# Antibody Fv substitutions against a bacterial GIY-YIG domain-containing protein

The target is a bacterial GIY-YIG domain-containing protein, or possibly one domain of it.

Target sequence, whose residues carry no prefix: MEYYVYIIYNEVHDKYYIGQTYSLEKRITEHNLGLSKYTSKYIGGWKMIYSEKFQTREDAMKRERFLKKQKSKNFYRKLANQFMGN

Starting Fv, with heavy (H:) and light (L:) chains each numbered sequentially: VH: QVQLVQSGAEVKKPGASVKVSCRASGYTFSTPSSSWVRQAPGQGLEWMGWINLIFRYTDYSQKLQGRVTMTTDTSTNTVYMELRTLQSDDTAVYYCARKIPEFRPNYFDFGMEVWGQGTTVTVSS VL: DVVMTQSPLSLPVTLGQPASISCRSSQSVLNSNGITYLNWFQQGPGQSPRRLIYKVSNRASGVPDRFSGSGSGTDFTLKISRVEAEDVGVYYCMQKLNGKGTFGGGTKVEIK

Backbone model:
């Protein structure tokens, strides 16, 4: 089973959220329907700008913690531009 | 069944500019990346640049830097490529492309890319 | 600029036989994030290009498994295990390093 670490971006509110899931499509849908505690304040308009695949949940959790720790819009934009531009 | 439809053929004189449009239709997900590639008659493909449709970041080929501008109109789901100070060696077919996320294990690995039909730009005196 | 050199320039093949196309870069195309963005495209006669392979060895969606990509460093290969009539056209490798792309010169595949 594969796990994904992802970054979503809300353009209207200039907000980033980092999470982990086994289904990127299901998770982005939940965020946009206001079904997630941490993003429900900004219902709708969430776009996935980065994802990274892992073979284990443990490795995905380690990566998720690392990304959350950065707390830097510039860092997330750089990742997103490299991911989307290539 | 995303389709990219480009604007029609253009004939220009040296020194003029051209602006080619690329409209996406049939789309159910946002695609944040759009690229442009051109092909001169009888020649290979030449990468021109790309635009990030969310952050509006652009990166252009070194050869075209200063002469090309890529922009977007999100209300019409359209990307534009403008090439200025045209010369005869800019005669080419101009293609737009977008990366498409899919309902597969590689959801954001963008396993699919969709291309427009091409726009012929002829630069002649 | 990174120069991509393809060989052969023209590749006549017998239907049902394998085909192999080489692509060599003038410098390493390994990006600082540890990823090699090496792509292969196909352009049929009178058609727009389509992407076959991305990140060296990943098949794009809808691409038959007779197509495979491999390589590392500066040397990359596209293989077609059994050429079919629909495979005629020109094949291009393309790299991206530091956000800038370049295409190889192309390899024309024809059925004998």
């Amino acid at each position: 089973m594969e796990y994904y670490v992802y970054i979503i971006y809300n353009e209207v509110h200039d907000k980033y959220y980092i999470g982990q899931t086994y289904s990127l499509e299901k998770r982005i849908t939940e965020h946009n329907l206001g079904l997630s505690k941490y993003t429900s304040k900004y219902i709708g308009g969430w776009k996935m700008i980065y994802s990274e695949k892992f073979q284990t949940r443990e490795d995905a959790m380690k990566r998720e913690r690392f990304l959350k720790k950065q707390k830097s819009k510039n860092f997330y934009r750089k990742l997103a531009n490299q991911f989307m531009g290539n | 069944q995303v389709q990219l439809v480009q604007s029609g053929a253009e004939v220009k004189k040296p020194g003029a500019s051209v602006k080619v449009s690329c409209r996406a239709s049939g789309y159910t997900f946002s695609t944040p990346s759009s690229s442009w590639v051109r092909q001169a008659p009888g020649q290979g493909l030449e990468w021109m640049g790309w635009i990030n449709l969310i952050f509006r970041y652009t990166d252009y080929s070194q050869k075209l830097q200063g002469r090309v501008t890529m922009t977007t109109d999100t209300s019409t789901n359209t990307v534009y490529m403008e090439l200025r100070t045209l010369q005869s060696d800019d005669t080419a077919v101009y293609y737009c492309a977008r990366k498409i996320p899919e309902f597969r294990p590689n959801y954001f690995d963008f396993g699919m890319e969709v291309w427009g039909q091409g726009t012929t730009v002829t630069v002649s005196s | 600029d990174v120069v991509m050199t393809q060989s052969p320039l023209s590749l006549p093949v017998t239907l049902g036989q394998p085909a192999s196309i080489s692509c060599r870069s003038s410098q390493s195309v390994l990006n600082s994030n540890g990823i090699t963005y090496l792509n292969w495209f196909q352009q049929g006669p009178g058609q727009s290009p389509r992407r076959l392979i991305y990140k060296v060895s990943n098949r794009a969606s809808g691409v038959p498994d007779r197509f495979s990509g491999s390589g590392s460093g500066t040397d990359f290969t596209l293989k077609i295990s059994r050429v079919e009539a629909e495979d005629v056209g020109v094949y291009y490798c393309m790299q991206k390093l530091n956000g800038k792309g370049t295409f190889g010169g192309g390899t024309k595949v024809e059925i004998k």

All structures and binding effects below are model predictions, so experiments might show something different.

## H:asparagine 106 to glycine

Glycine at this CDR-H3 position leaves predicted affinity about level with the starting design, which remains the reference. H:Asn106 only grazes target Tyr4, whereas H:Gly106 hydrogen-bonds to it through the backbone. The cost of a more flexible loop may offset that bond.

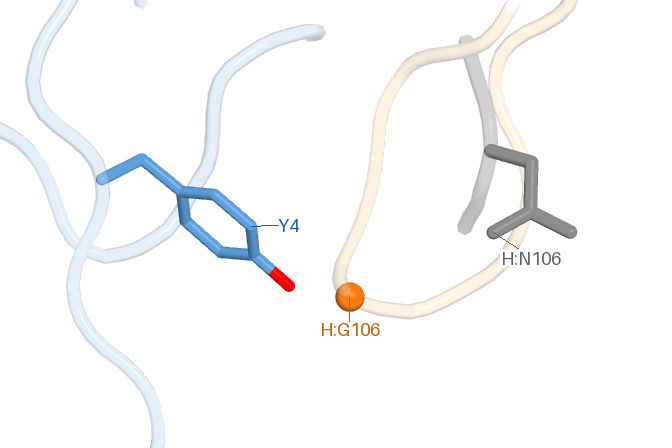
H:asparagine 106 to glycine beside Tyr4, with the old side chain gray, the new residue orange and target residues blue. The close-ups each come from a single predicted structure, whose polar contacts are dashed; a bond that most other predictions lack is treated as absent in the text.

## H:phenylalanine 103 to tyrosine, H:proline 105 to arginine, H:tyrosine 107 to serine

Together, these three CDR-H3 substitutions make little difference to predicted affinity and are not kept. H:Tyr103 adds Leu24 to the phenylalanine's contact with Glu25. H:Arg105 merely brushes Tyr4, as proline does, and H:Ser107 gives up a marginal contact with Leu24.

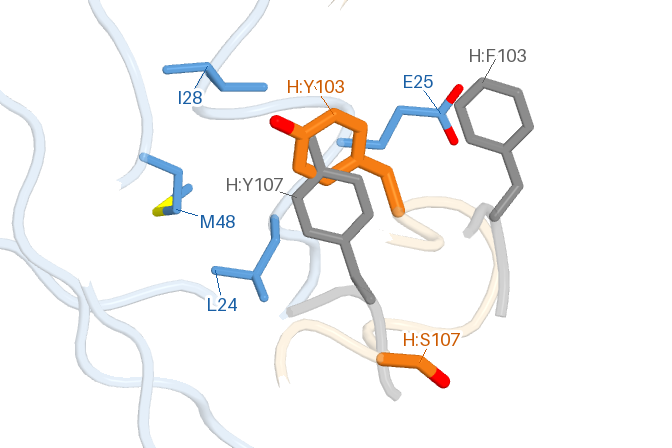
H:phenylalanine 103 to tyrosine and H:tyrosine 107 to serine, with target Leu24, Glu25, Ile28 and Met48.

## H:phenylalanine 55 to tyrosine

Adding one hydroxyl in CDR-H2 sharply decreases predicted affinity, so the reference stands. H:Phe55 nestles among Tyr9, Tyr16, Ile49 and Arg77, but the tyrosine design cannot be placed reliably on the target. This largely hydrophobic site may have no room or bonding partner for the hydroxyl.

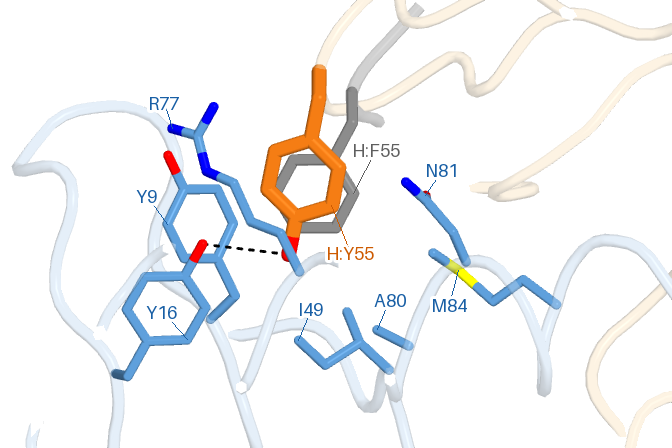
H:phenylalanine 55 to tyrosine, with target residues including Tyr9, Tyr16, Ile49 and Arg77.

## H:tyrosine 107 to phenylalanine

Predicted affinity holds steady when this ring loses its hydroxyl, and the substitution is dropped. A faint contact with Leu24 gives way to a hydrogen bond from the H:Phe107 backbone to Tyr4. The hydroxyl appears dispensable.

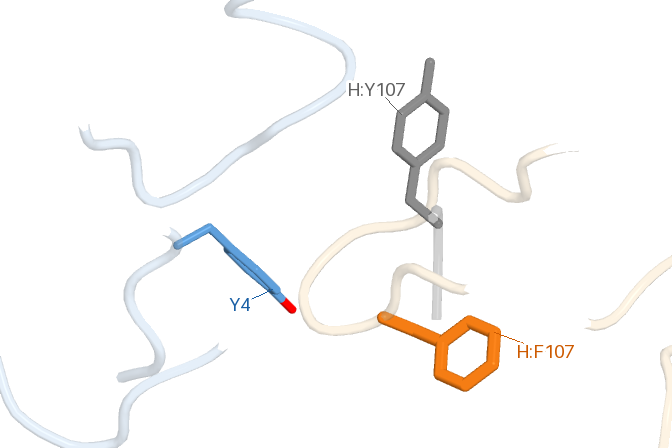
H:tyrosine 107 to phenylalanine beside target Tyr4.

## H:tyrosine 107 to arginine

With arginine here, predicted affinity is about the same and the reference stays. H:Arg107 only skims Tyr4 and Leu24, engaging little more than the tyrosine does, while H:Trp50 loses its contact with Met84.

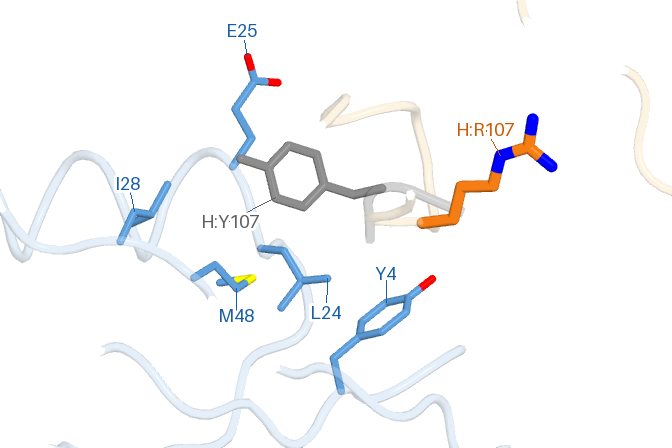
H:tyrosine 107 to arginine, with target Tyr4, Leu24, Glu25, Ile28 and Met48.

## H:proline 32 to tyrosine, H:phenylalanine 103 to tyrosine, H:tyrosine 107 to serine

This combination increases predicted affinity and becomes the reference. In CDR-H1, H:Pro32 contacts only Met84. H:Tyr32 keeps that contact, reaches Lys47 and Met48, and hydrogen-bonds to the Met48 backbone. H:Tyr103 extends beyond Glu25 onto the hydrophobic Leu24, Ile28 and Met48. H:Ser107 lightly touches Tyr4 and Leu24, and H:Asn52 gains a contact with Met84.

Both new tyrosines cover more of the target, which plausibly helps, but this design alone cannot divide the credit among the three substitutions.

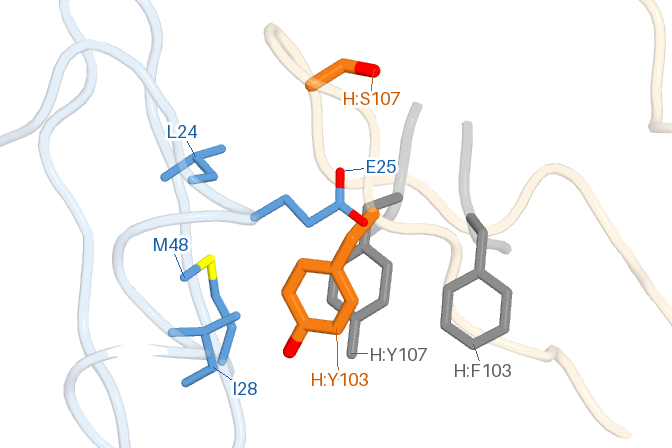
H:phenylalanine 103 to tyrosine and H:tyrosine 107 to serine, shown with target Leu24, Glu25, Ile28 and Met48.

## L:isoleucine 35 to asparagine

A polar residue at this CDR-L1 position leaves predicted affinity essentially unchanged and is not adopted. Neither side chain makes lasting contact with the target. Elsewhere, H:Trp50 picks up Asn81 and H:Phe108 picks up Leu24, without evident benefit.

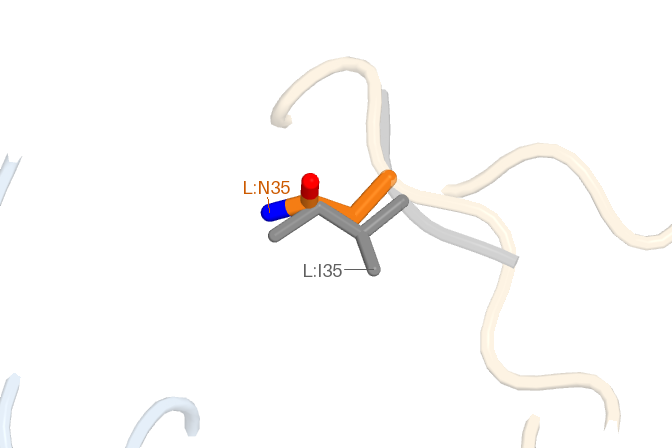
L:isoleucine 35 to asparagine, with no target residue near enough to draw.

## H:serine 30 to alanine, L:serine 32 to aspartate, L:asparagine 33 to tyrosine

Predicted affinity decreases steeply with these three substitutions, and none is kept. H:Ala30 and L:Asp32 lose the serines' slight contacts with Lys47 and Gln82, respectively. L:Tyr33 rests on Leu79 and Gln82, where the asparagine has no stable contact.

H:Lys99 gains packing against Asn86 and H:Phe108 a backbone hydrogen bond to Ser51, but H:Tyr32 stops packing against Met48 and H:Asn52 against Met84. The new contacts may come at the expense of the fit around the two methionines, though no single substitution can be blamed.

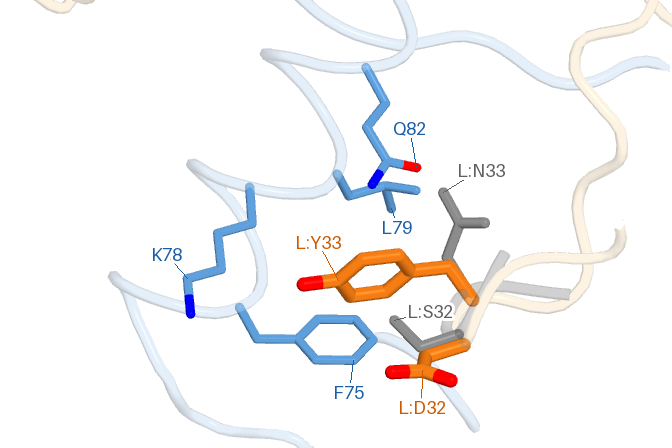
L:asparagine 33 to tyrosine and L:serine 32 to aspartate, with target Phe75, Lys78, Leu79 and Gln82.

## H:asparagine 52 to phenylalanine, H:tyrosine 57 to phenylalanine, H:tyrosine 103 to asparagine

This set brings a large decrease in predicted affinity, leaving the reference in place. H:Phe52 lies against Ala80, Asn81 and Met84 but cannot make the asparagine's hydrogen bond to Asn81. H:Phe57 preserves the tyrosine's contact with Asn81, while the short, polar H:Asn103 lets go of Leu24, Glu25, Ile28 and Met48.

Hydrogen bonds from H:Lys99 to Asn86 and H:Asn106 to Tyr4 also disappear, as does the contact of H:Ile54 with Met84. Lost aromatic packing and lost polar bonds may both contribute.

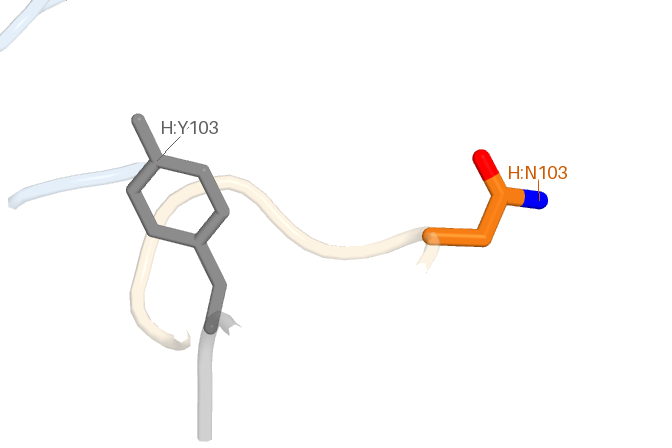
H:tyrosine 103 to asparagine, with no target residue within drawing range.

## H:proline 105 to arginine

Arginine at H:105 increases predicted affinity, making this design the reference. Proline has no steady contact, and H:Arg105 only grazes Glu25. The larger change is next door: H:Asn106 trades its bond to Tyr4 for packing and a hydrogen bond with Ser23, plus a backbone-to-backbone bond with Leu24. H:Tyr103 loses Met48. Removing proline's constraint may let the loop settle against the start of this target helix, perhaps aided by attraction between arginine and Glu25.

Only H:Tyr32 separates this design from the earlier neutral combination at H:103, H:105 and H:107, which supports a contribution from that tyrosine.

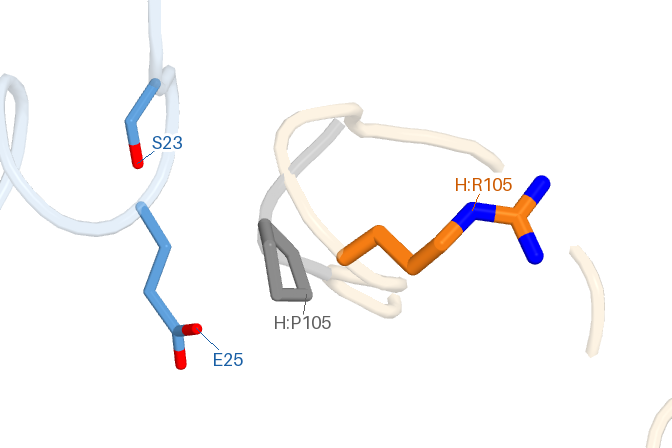
H:proline 105 to arginine beside target Ser23 and Glu25.

## H:serine 30 to tryptophan, H:arginine 56 to histidine, H:asparagine 106 to valine

These substitutions decrease predicted affinity and are set aside. H:Trp30 packs against Lys47 more fully than serine, and neither residue at H:56 engages the target. H:Val106 sits on Tyr4, giving up Tyr22, Ser23 and the backbone bond to Leu24. H:Asn52, H:Ile54 and H:Ser107 also lose contacts. Valine's branching near the backbone may disfavor the loop's shape, although its effect is not isolated.

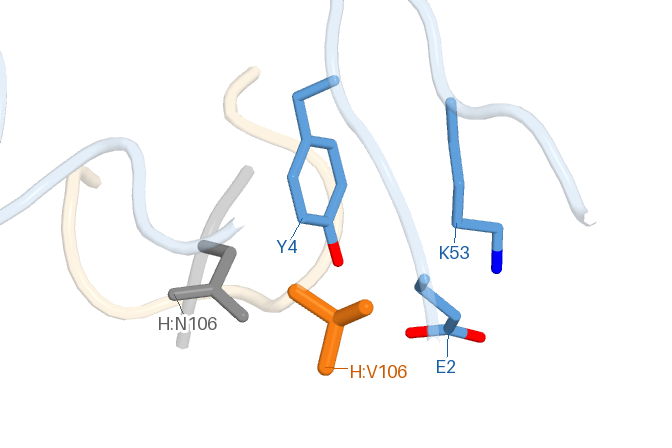
H:asparagine 106 to valine, with target Glu2, Tyr4 and Lys53.

## H:tyrosine 103 to leucine, H:arginine 105 to glutamate, H:asparagine 106 to isoleucine

Predicted affinity decreases greatly for this CDR-H3 design, so the reference is retained. H:Leu103 keeps Glu25 but loses Leu24 and Ile28. H:Glu105 makes no stable contact and may be repelled by Glu25. H:Ile106, branched like valine, likewise leaves Tyr22, Ser23 and Leu24 for Tyr4.

H:Tyr32 also loses its packing and hydrogen bond with Met48. A new salt bridge between H:Arg56 and Glu11 apparently cannot repay these combined losses.

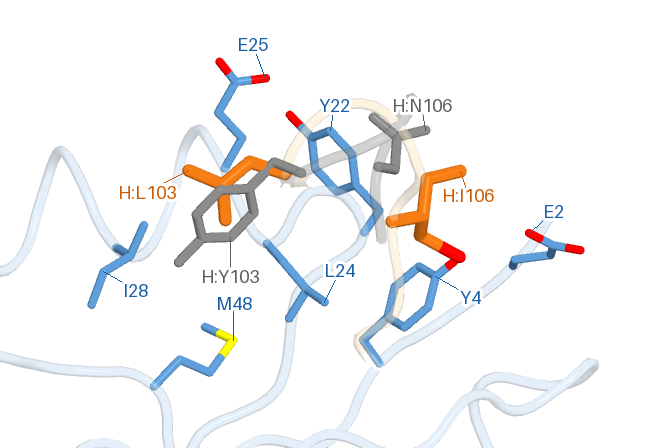
H:asparagine 106 to isoleucine and H:tyrosine 103 to leucine, with target residues including Tyr4, Leu24, Glu25 and Ile28.

## H:serine 107 to tyrosine

Restoring the original tyrosine decreases predicted affinity, and serine stays. Both residues pack against Tyr4, so the contacts do not explain the difference. Tyrosine, phenylalanine and arginine perform alike in the starting design, and the advantage of a small residue may depend on the remodelled loop.

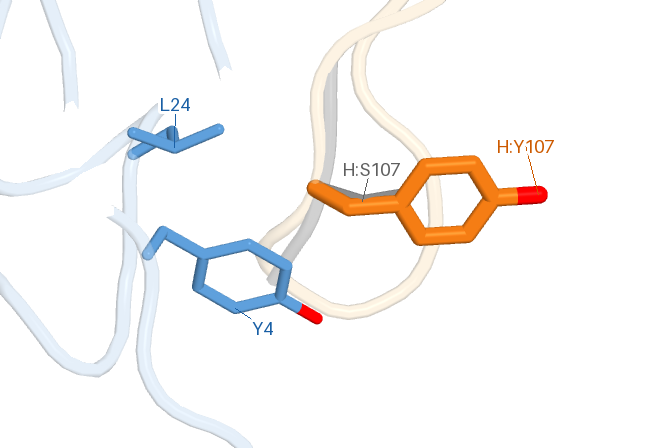
H:serine 107 to tyrosine beside target Tyr4 and Leu24.

## H:tyrosine 32 to tryptophan, H:phenylalanine 55 to glutamate, H:lysine 99 to tryptophan

A sharp decrease in predicted affinity follows these substitutions, and all are discarded. H:Trp32 contacts Met48, Ile49 and Met84 but lacks the bond to the Met48 backbone. H:Trp99 rests on Phe83 in place of the lysine's bond to the Asn86 backbone. H:Glu55 hydrogen-bonds to Tyr16 and still touches Arg77, but loses Tyr9, Ile49 and Met84. Other contacts shift too, including the loss of the bond from H:Asn106 to Ser23.

A charge in the hydrophobic site around H:55 is plausibly costly, consistent with the tyrosine result there, but either tryptophan could share responsibility.

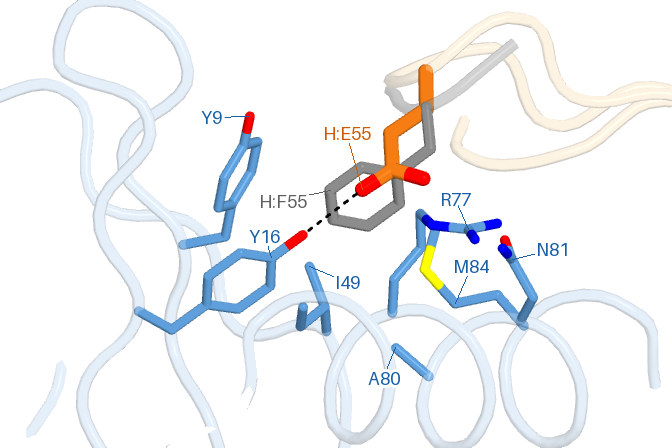
H:phenylalanine 55 to glutamate, with target residues including Tyr9, Tyr16, Ile49, Arg77 and Met84.

## H:lysine 99 to serine, H:tyrosine 103 to methionine, H:arginine 105 to tyrosine

With this trio, predicted affinity decreases and the reference holds. H:Ser99 loses the bond to Asn86, presumably for lack of reach. H:Met103 retains Glu25 and Ile28 but not Leu24, and H:Tyr105 lacks even the arginine's light touch on Glu25. H:Asn106 moves from Ser23 to Tyr4 and the Tyr22 backbone, while H:Ser33 loses its bond to the Met84 backbone. Any of these changes could matter.

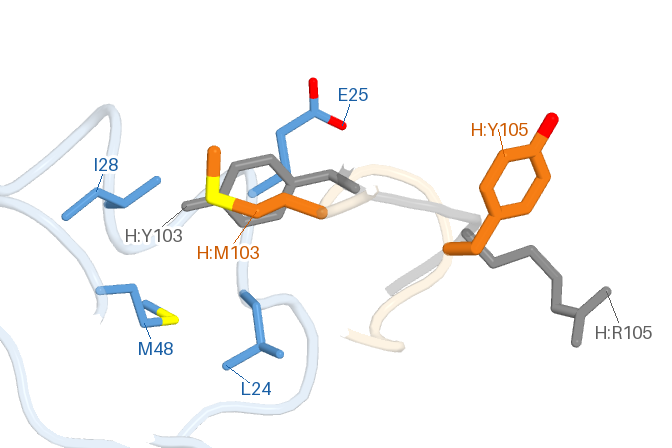
H:tyrosine 103 to methionine and H:arginine 105 to tyrosine, with target Leu24, Glu25, Ile28 and Met48.

## H:asparagine 106 to glycine, beside H:Arg105

Glycine has little effect on predicted affinity in this setting, and asparagine is retained. H:Gly106 loses the contacts with Tyr22 and Ser23 but preserves the backbone bond to Leu24. The valine and isoleucine designs both lack that bond, suggesting that backbone placement matters more here than the asparagine side chain.

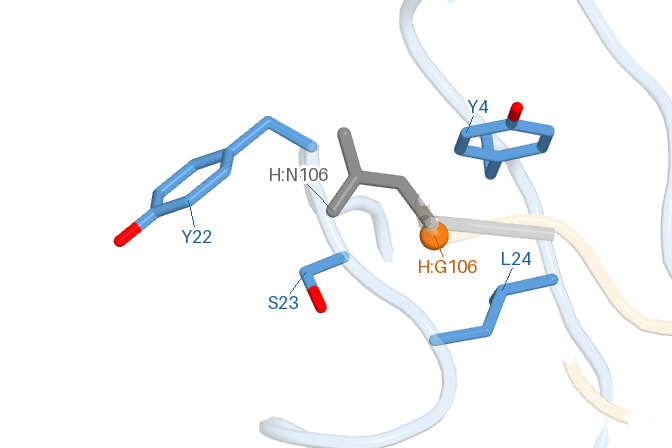
H:asparagine 106 to glycine, with target Tyr4, Tyr22, Ser23 and Leu24.

## H:threonine 31 to aspartate

Predicted affinity scarcely moves with aspartate at this CDR-H1 position, so it is not carried forward. H:Thr31 brushes Lys47, but H:Asp31 forms no lasting contact despite its complementary charge. H:Ile54 also loses its contact with Lys47.

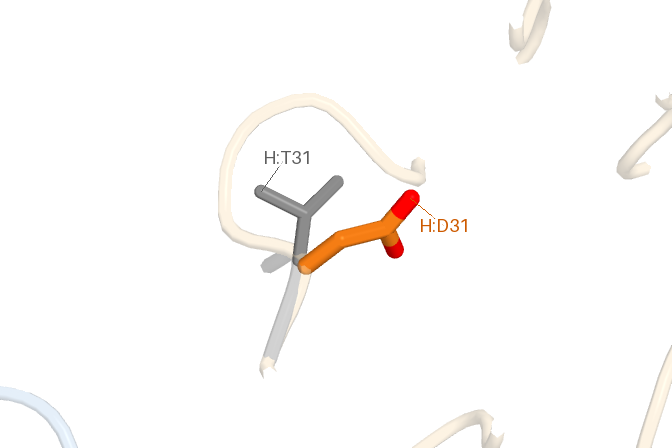
H:threonine 31 to aspartate, with no target residue close enough to show.

## H:phenylalanine 29 to aspartate

Replacing this CDR-H1 ring with aspartate gives similar predicted affinity, and the reference is unchanged. H:Phe29 does not engage the target, and H:Asp29 only skims Lys47, which H:Ile54 again releases. No salt bridge emerges.

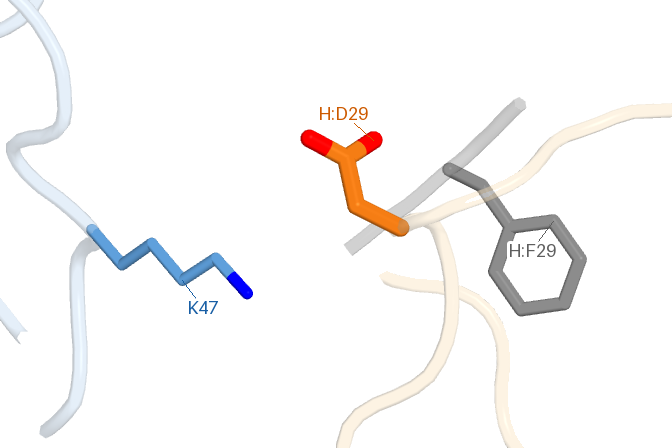
H:phenylalanine 29 to aspartate beside target Lys47.

## The design with H:Tyr32, H:Tyr103, H:Arg105 and H:Ser107

The best design overall combines H:proline 32 to tyrosine, H:phenylalanine 103 to tyrosine, H:proline 105 to arginine and H:tyrosine 107 to serine. Predicted affinity increases greatly over the start, and the interface is modelled with confidence.

Final sequence: VH: QVQLVQSGAEVKKPGASVKVSCRASGYTFSTYSSSWVRQAPGQGLEWMGWINLIFRYTDYSQKLQGRVTMTTDTSTNTVYMELRTLQSDDTAVYYCARKIPEYRRNSFDFGMEVWGQGTTVTVSS VL: DVVMTQSPLSLPVTLGQPASISCRSSQSVLNSNGITYLNWFQQGPGQSPRRLIYKVSNRASGVPDRFSGSGSGTDFTLKISRVEAEDVGVYYCMQKLNGKGTFGGGTKVEIK

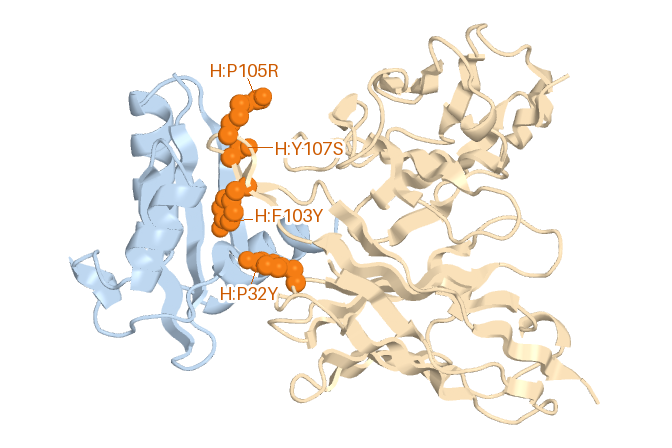
The whole final complex, with the target pale blue, the binder pale orange and side chains that differ from the start as orange spheres.

## What the predictions favor against this target

The predictions favor aromatic packing supported by hydrogen bonds to the target's backbone. Phenylalanine suits H:55, among Tyr9, Tyr16, Ile49, Arg77 and Met84. Tyrosine suits H:32, where it spans Met48 and Met84 and bonds to the Met48 backbone. It also appears to suit H:103, over Leu24, Glu25 and Ile28, although that position is never varied alone. H:Trp50, H:Ile54, H:Phe108 and H:Phe110 add hydrophobic packing around Phe83 and Met84, with no alternatives tested.

The best design keeps polar side chains at H:Ser33, H:Asn52, H:Lys99 and L:Lys96, which bond to Met84, Asn81, Asn86 and Gly85, respectively. In its CDR-H3, the predictions prefer arginine to proline at H:105 and serine to tyrosine at H:107. Either asparagine or glycine at H:106 permits the backbone bond to Leu24.

The clearest thing to avoid is added polarity at H:55. Combined substitutions also argue, less directly, against valine or isoleucine at H:106, nonaromatic residues at H:103, and bulky rings in place of the hydrogen-bonding side chains at H:52 and H:99. Aspartate at H:29 or H:31 brings no predicted gain, and extra contacts at the rim do not appear to compensate for a disturbed fit around Met48 and Met84.